The target was a winged helix DNA-binding domain-containing protein, with this sequence: MPDPGLDPVIHTEARLRVVSALSALGRGDRISFPRLQQLLDMTAGNLSTHLRRLEEADYVTITKTHEGRTPATYVELSDTGRAALDRYTRALRALLGGQL

The starting antibody Fv, numbered sequentially along each chain: VH: DVQLQESGPSLVKPSQTLSLTCSVTGDYDEDDAWSWIRKFPGNRLEYMGYVDDFGFTFYNPSLKSRISITRDTSKNQYYLDLNSVTTEDTATYYCANFFDGYWGQGTLVTVSA VL: DIVLTQSPATLSVTPGNSVSLSCRASQSVEKALHWYQQKSHESPRLLIKYASKRHSGIPSRFRGRGRGTRFRLSINSVETEDFGMYFCQQLFQSLLTFGGGTKLEIK

Predicted structure:
């Protein structure tokens, strides 16, 4: 069996933290950008850059809407992203000897 | 934008180690991953592997026993070592950033006695 | 390994006409498929990320579509600077693989 690879879209410190936080939400749940920023203690620019990489891979869905007249941005883990995280987790367990 | 430049010998003898350096300059994301790719005569491209910001490496299984990809964080340089080369390793070698697909100019390495 | 098969191997076109290039994967890569252009004596240039997203600075005449195992790159109104080699690349698995290329040449 070839050595397991770790998905580089997920296997960075910042993006692993993003995906992990989103995965902790229930399926179909989303989080606002400011709340996610606060949760991860990232600058808006840093979080925005990582969300763009995740969105390009279709791992997150970014929804821009209005609550009244106030713009709001929401983030959620897509079905594709959840499947990718499952693959990442299996690869990581295999790399660590399969006993996790 | 990011700029990448490969450097190293253009001629290596069989059984020796091919060693290349990728120097990265410009505005780049430090949590990126850095790849080595080679192009054989006849235009076939082969992905060799990468190193990421954790220092994690992935190697093409066909090269696994011979390849090492490392980084020097203080110099912003990434290194390829390919041991025990044969004439079949003759190729143009590129480094590239993984996510935005910026490649260096490439360096032709010929393996010949 | 995920094998990418590109067709046709060579495509001759008169500037101003439109073309479509094919890339087929041996198994689903979802949308994890990039398109590169490589002209003679140049480095590959990323055109399309994740099947359909044009990379920064790429003209709108380049369009990608597809998912799963079937992907196409369209070039509307081919210009003289577009002639060269085109490669698809999958990044669904850690072992990235490339297609064999399509040469776009002047008719």
């Amino acid at each position: 069996m070839p050595d397991p690879g770790l998905d580089p879209v997920i296997h960075t410190e910042a993006r692993l933290r993003v995906v992990s936080a989103l995965s902790a939400l229930g399926r179909g749940d989303r989080i606002s950008f400011p709340r996610l920023q606060q949760l991860l203690d990232m600058t808006a620019g840093n979080l925005s850059t990582h969300l763009r990489r995740l969105e390009e891979a279709d791992y997150v869905t970014i929804t821009k809407t209005h609550e009244g007249r106030t713009p709001a941005t929401y983030v959620e883990l897509s079905d594709t992203g959840r499947a990718a995280l499952d693959r990442y987790t299996r690869a990581l367990r295999a790399l660590l000897g399969g006993q996790l | 934008d990011v700029q990448l430049q490969e450097s190293g010998p253009s001629l290596v003898k069989p059984s020796q180690t091919l060693s290349l350096t990728c120097s990265v300059t410009g505005d780049y994301d430090e949590d990126d991953a850095w790849s080595w790719i080679r192009k054989f005569p006849g235009n076939r491209l082969e992905y060799m592997g990468y190193v990421d910001d954790f220092g994690f490496t992935f190697y093409n299984p066909s090269l696994k026993s011979r390849i090492s990809i490392t980084r020097d964080t203080s110099k912003n340089q990434y290194y390829l070592d390919l041991n025990s080369v044969t004439t079949e390793d003759t190729a143009t070698y590129y480094c590239a950033n993984f996510f935005d697909g910026y490649w260096g100019q490439g360096t032709l390495v010929t393996v010949s006695a | 390994d995920i094998v990418l098969t590109q067709s046709p191997a060579t495509l001759s076109v008169t500037p101003g006409n439109s073309v479509s290039l094919s890339c087929r994967a041996s198994q689903s890569v979802e949308k994890a498929l990039h398109w590169y252009q490589q002209k003679s004596h140049e480095s590959p240039r990323l055109l399309i990320k994740y099947a359909s997203k044009r990379h920064s600075g790429i003209p709108s005449r380049f369009r990608g579509r597809g998912r799963g195992t079937r992907f196409r790159l369209s070039i509307n109104s081919v210009e003289t600077e577009d002639f060269g080699m085109y490669f698809c690349q999958q990044l669904f698995q850690s072992l990235l693989t490339f297609g064999g290329g399509t040469k776009l040449e002047i008719k």

Every structure and outcome here was computed, and none was measured in an experiment.

The first mutant combined L:Y50K and L:S94Y (L: and H: mark the antibody's light and heavy chains, while unprefixed residues are the target's). In CDR-L2, L:Y50 had rested against E56 and A57, and in CDR-L3, L:S94 had touched G5. With these swaps, the modelled complex seemed far more loosely bound. No reliable pose emerged, so losing one tyrosine and crowding the target's loop with another were both possible causes. The start remained the working design.

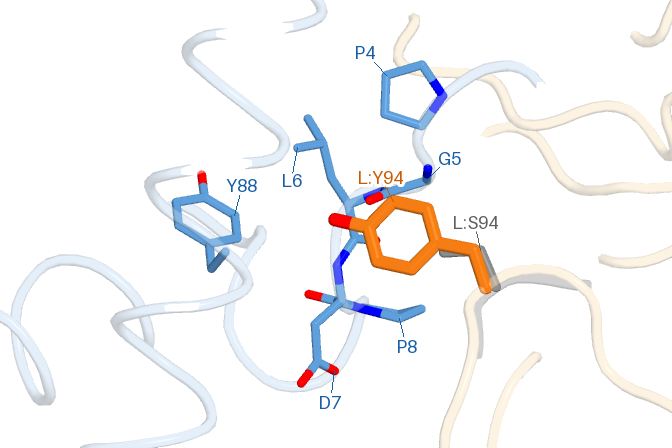
L:S94Y overlaid on the earlier pose near G5, L6 and P8, with the old side chain gray, the new one orange and target residues blue. In every panel, a dashed line is a polar contact in that particular model; some don't hold up in repeat predictions, and the text doesn't count them.

Next came H:F54D, H:F56I and H:F98Y. The two CDR-H2 phenylalanines had covered H11, T12 and E13 (H:F54) and L6 and H11 (H:F56), while H:F98 in CDR-H3 lay against P8. The predicted interaction was roughly preserved, and the swaps were not kept. The aspartate made no steady contact, the isoleucine only grazed H11, and the tyrosine still met P8. The CDR-H2 rings apparently mattered less than their contacts suggested.

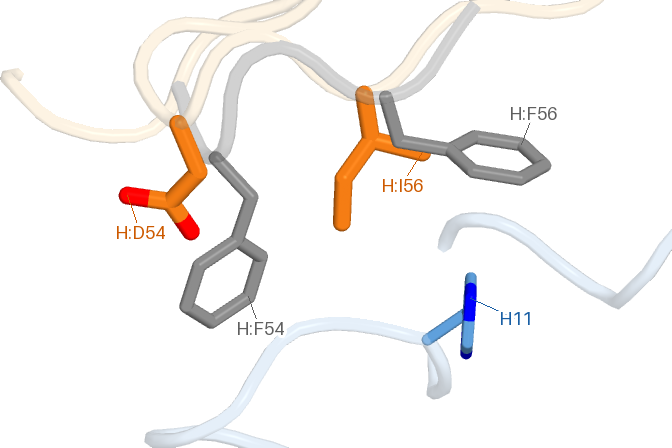
H:F54D and H:F56I near H11, with the old binder laid onto the new pose.

H:D29Q, H:D32M and H:F54M were tried together. In CDR-H1, H:D29 had formed a salt bridge with R53 and H:D32 had no steady partner, while H:F54 lay along H11 to E13. These swaps likely made a much looser binder than the working design, with no dependable pose. Removing two negative charges from a loop facing arginines may have been the cost.

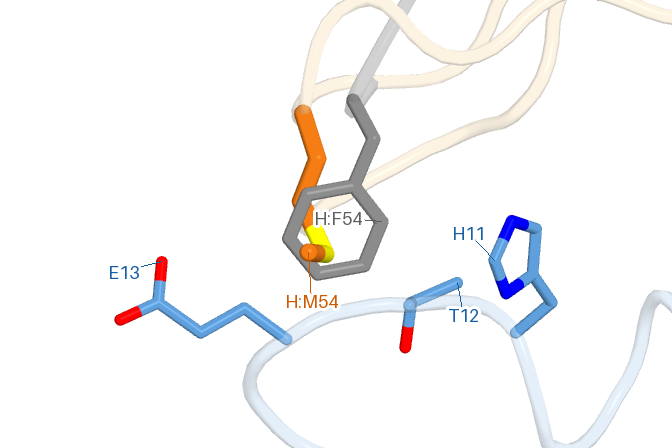
H:F54M beside H11, T12 and E13.

Another mutant paired H:Y50I with L:Y50V. The heavy-chain tyrosine, in CDR-H2, had hydrogen-bonded to the L6 backbone and touched P8, and the light-chain one had covered E56 and A57. The result was a large loss of predicted affinity, and the complex could not be placed with confidence. Branched aliphatic side chains lack tyrosine's reach, flat face and hydroxyl, which could have mattered at either site.

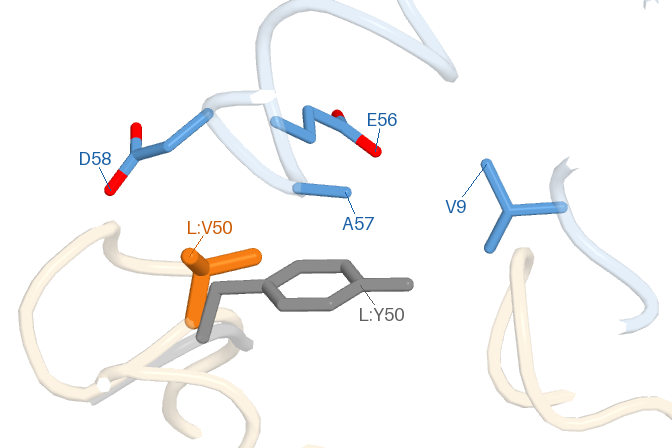
L:Y50V overlaid on the earlier pose near E56, A57 and D58.

H:F99H and L:Y50I replaced the CDR-H3 ring that sat against P8, V9 and R53, and again the tyrosine over E56 and A57. The modelled complex seemed far more loosely bound and had no trustworthy pose. Histidine may have been too polar for the proline and valine. Every replacement of L:Y50 had now accompanied a large loss, though always alongside another swap.

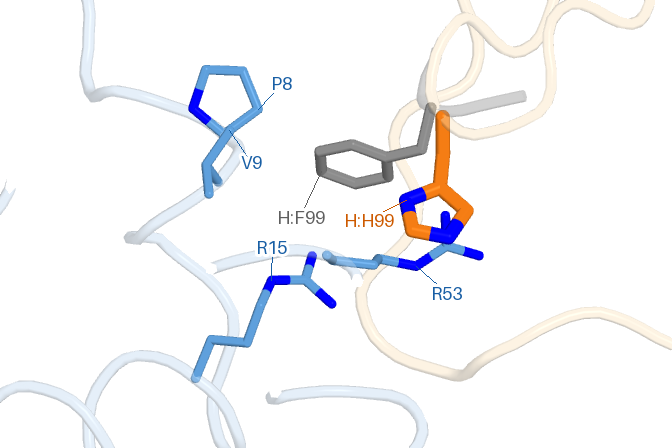
H:F99H overlaid on the earlier pose among P8, V9, R15 and R53.

H:Y50W was then combined with L:F92M. The tyrosine had contacted L6 and P8, and the CDR-L3 phenylalanine had leaned on R87. The predicted interaction was greatly weakened, leaving no clear pose. Tryptophan may not have fitted where tyrosine did, or methionine may have been a poor substitute for a ring against arginine.

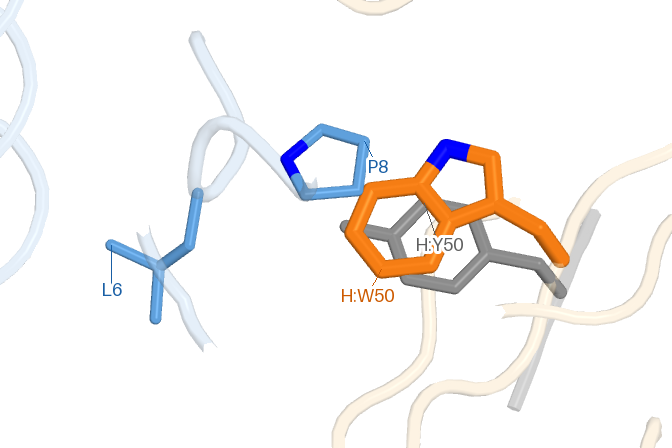
H:Y50W beside L6 and P8.

H:A33D in CDR-H1 and L:Q93T in CDR-L3 changed two residues with no steady target contact. The pair likely made a tighter binder and became the working design. H:D33 formed a salt bridge with R15, L:T93 touched G5, and the pose shifted. H:D32 now paired with R53 and H:D31 met N46, while H:Y50 left L6 and P8 to hydrogen-bond with the H11 backbone, and H:F54 lost H11. Extra negative charge plausibly suited this basic patch, but neither swap was tested alone.

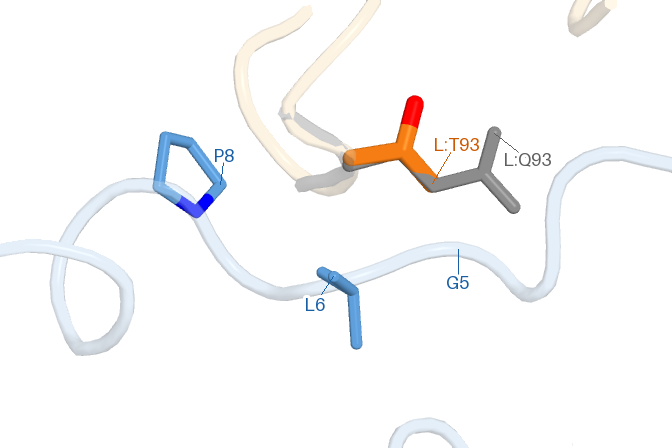
L:Q93T near G5, L6 and P8, with the old binder laid onto the new pose.

On that background came H:D52N and L:K49F. In CDR-H2, H:D52 had touched T12 and hydrogen-bonded to the E13 backbone. The framework residue L:K49 had formed a salt bridge with E56, despite lying near the like-charged R52. Predicted affinity fell sharply, and no reliable pose was found. Losing the bridge to E56 seemed the likelier cause, since aspartate to asparagine is the milder change.

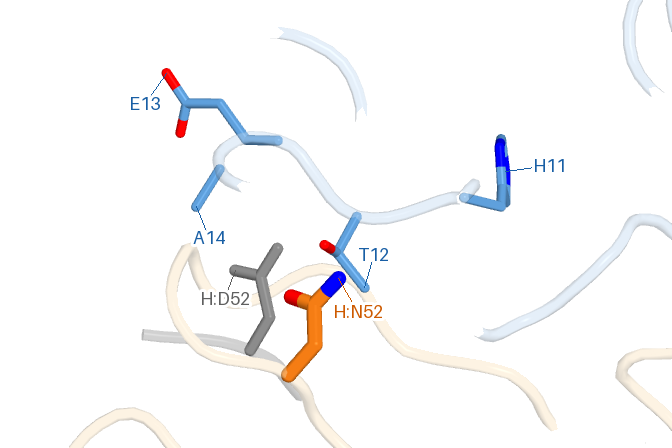
H:D52N near H11, T12, E13 and A14.

H:D32E and H:D100Y altered two salt-bridging aspartates: H:D32 had paired with R53, and H:D100 in CDR-H3 with both R52 and R53. The modelled complex seemed far more loosely bound, without a convincing pose. Tyrosine removed the charge facing both arginines, a plausible explanation, although glutamate's extra length could also have hurt.

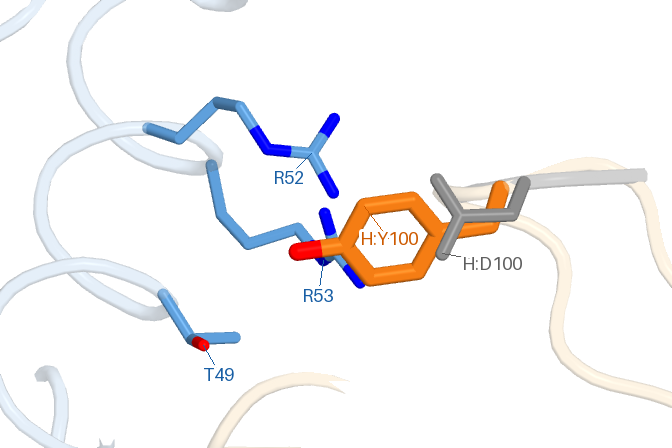
H:D100Y overlaid on the earlier pose near T49, R52 and R53.

The next mutant carried H:D29G and H:F99L. In the shifted pose, H:D29 had hydrogen-bonded to T49, and H:F99 had lain against V9, R15 and R53. The predicted interaction was about preserved, and the working design stayed as it was. Glycine made no steady contact, leucine kept only R53, and H:D53 lost its hydrogen bonds to N46 and H50. Those contacts looked dispensable, and a nonpolar side chain seemed enough at H:99.

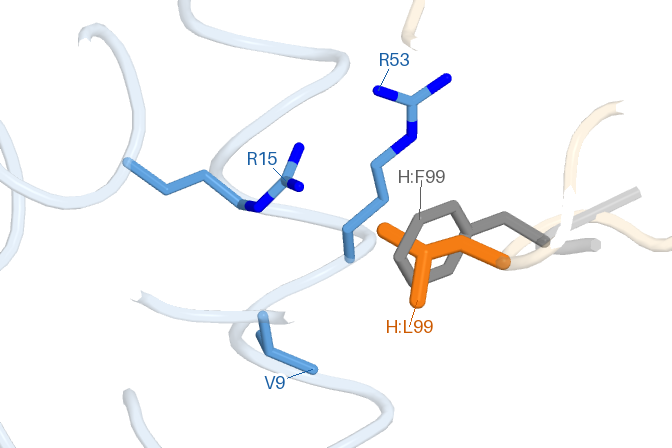
H:F99L among V9, R15 and R53.

H:D29G returned with H:F54H and L:E30D. Besides the T49 contact of H:D29, these swaps affected H:F54, now against E13 and A14, and the salt bridge from L:E30 in CDR-L1 to R87. They likely made a much looser binder. The histidine touched and hydrogen-bonded to E13, but neither the glycine nor L:D30 held a target contact. H:D52 also lost T12, and H:D53 lost N46 and H50. Since H:D29G had been tolerated and H:F54 had seemed replaceable, suspicion fell on an aspartate too short to reach R87.

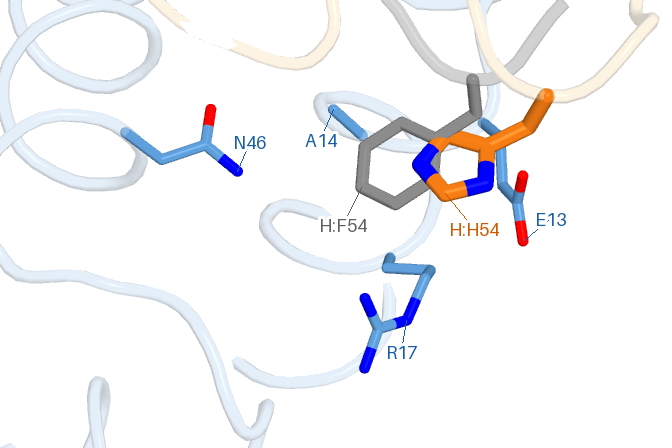
H:F54H near E13, A14, R17 and N46.

H:D52N was tried again, this time with L:S94L. The aspartate had contacted T12 and the E13 backbone, and the serine had hydrogen-bonded to the L6 backbone. This mutant gave a gain in predicted affinity and became the working design. L:L94 kept the backbone-to-backbone bond with L6 and nestled against L6, P8 and H11, while H:N52 barely reached H11. Elsewhere, H:D29 and L:T93 gained hydrogen bonds to N46 and D3, respectively, but H:D53 came near the like-charged E13, H:D31 and H:D53 lost N46, and H:D33 lost R15. Leucine probably helped by filling a nonpolar patch where tyrosine may have been too bulky. The result also pointed to L:K49F in the earlier H:D52N mutant's loss.

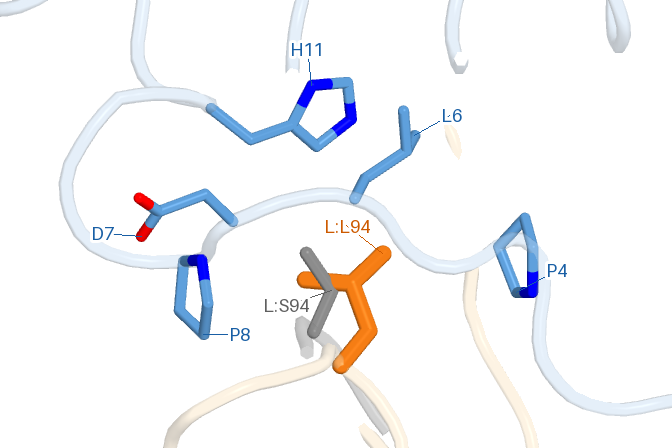
L:S94L near L6, P8 and H11.

H:D31V and H:F99Q followed. In CDR-H1, H:D31 had hydrogen-bonded to H50, and H:F99 had contacted P8, V9, R15 and R53. With these swaps, the modelled complex seemed far more loosely bound and no pose was dependable. A polar residue at H:99 had again accompanied a loss where leucine had not, though valine also removed a charge and a hydrogen bond.

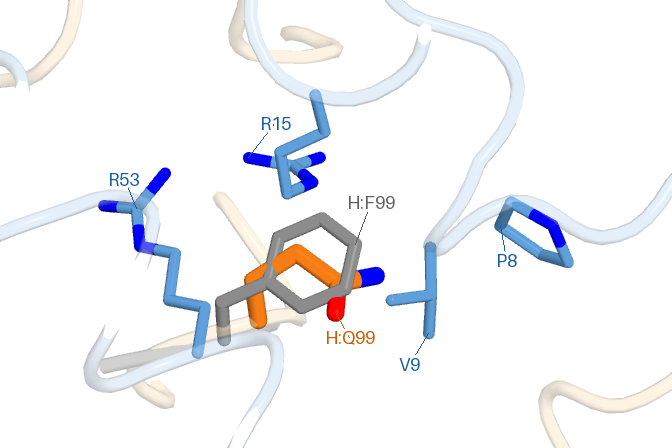
H:F99Q overlaid on the earlier pose among P8, V9, R15 and R53.

H:D31W and L:L91F put large rings in place of the aspartate bonded to H50 and a CDR-L3 leucine that only brushed P8. The predicted interaction was weakened, and the swaps were dropped. Yet tryptophan spread over E13, A14, N46 and H50, phenylalanine reached V9, and H:N52 gained a hydrogen bond to the H11 backbone. The added packing perhaps failed to repay the loss of a carboxylate on this polar surface.

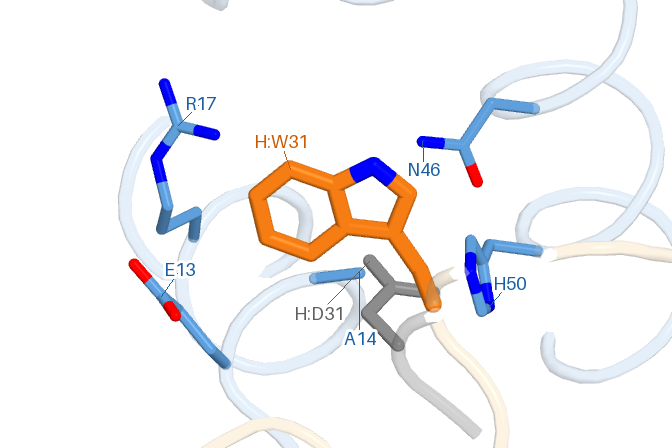
H:D31W near E13, A14, N46 and H50.

H:F54D reappeared with H:Y59I and L:L91N. H:F54 had lain along H11, T12 and E13, H:Y59 in CDR-H2 had no steady contact, and L:L91 had scarcely touched P8. The three swaps likely made a tighter binder and were kept. L:N91 settled against P8, H:D54 only grazed E13, and H:I59 stayed off the target. H:F56 picked up T12 and E13, while the H:D29 bond to N46 and the L:T93 bond to D3 disappeared. H:D53 also moved away from E13, which may have eased repulsion, but the contacts did not single out a responsible swap.

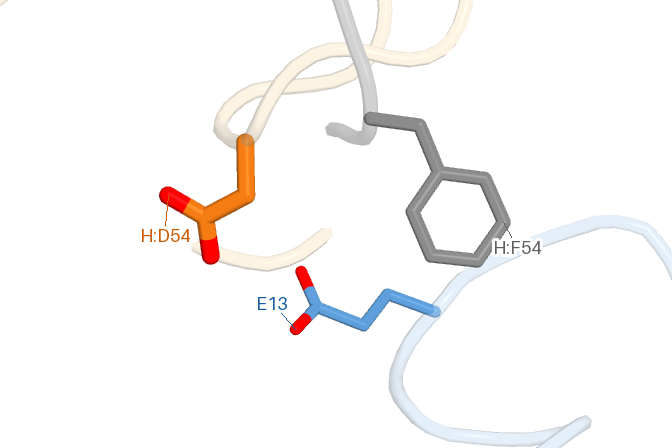
H:F54D near E13, with the old binder laid onto the new pose.

That mutant was the best overall, with a confidently modelled interface and far better predicted binding than the start. It carried H:A33D, H:D52N, H:F54D, H:Y59I, L:L91N, L:Q93T and L:S94L: VH: DVQLQESGPSLVKPSQTLSLTCSVTGDYDEDDDWSWIRKFPGNRLEYMGYVNDDGFTFINPSLKSRISITRDTSKNQYYLDLNSVTTEDTATYYCANFFDGYWGQGTLVTVSA VL: DIVLTQSPATLSVTPGNSVSLSCRASQSVEKALHWYQQKSHESPRLLIKYASKRHSGIPSRFRGRGRGTRFRLSINSVETEDFGMYFCQQNFTLLLTFGGGTKLEIK

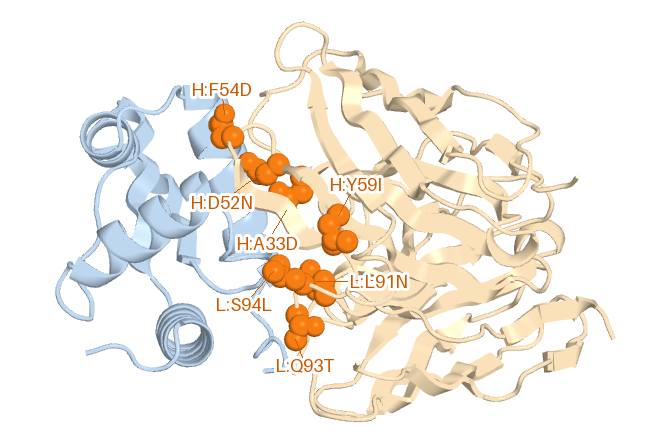
The final complex, with the target pale blue, the binder pale orange and side chains that differ from the start as orange spheres.

Although every swap came in combination, the predictions favored charge matching on the target's helices. That meant aspartates at H:32 and H:100 for R53 and R52, a full-length glutamate at L:30 for R87, and lysines at L:49 for E56 and L:53 for D58, with L:Y50 lying over E56 and A57.

Along the target's N-terminal loop, they favored close packing: leucine at L:94 against L6, P8 and H11, compact L:N91 and L:T93 at P8 and G5, and a nonpolar residue at H:99, where phenylalanine met V9, R15 and R53. H:F56 covered H11 to E13 and H:N52 hydrogen-bonded to T12, while H:54 needed no ring.

The changes to avoid, by these predictions, were removing or resizing the side chains in those salt bridges, replacing either chain's Y50, making H:99 polar, and trading H:D31 for a hydrophobic residue. More contact alone did not guarantee tighter predicted binding.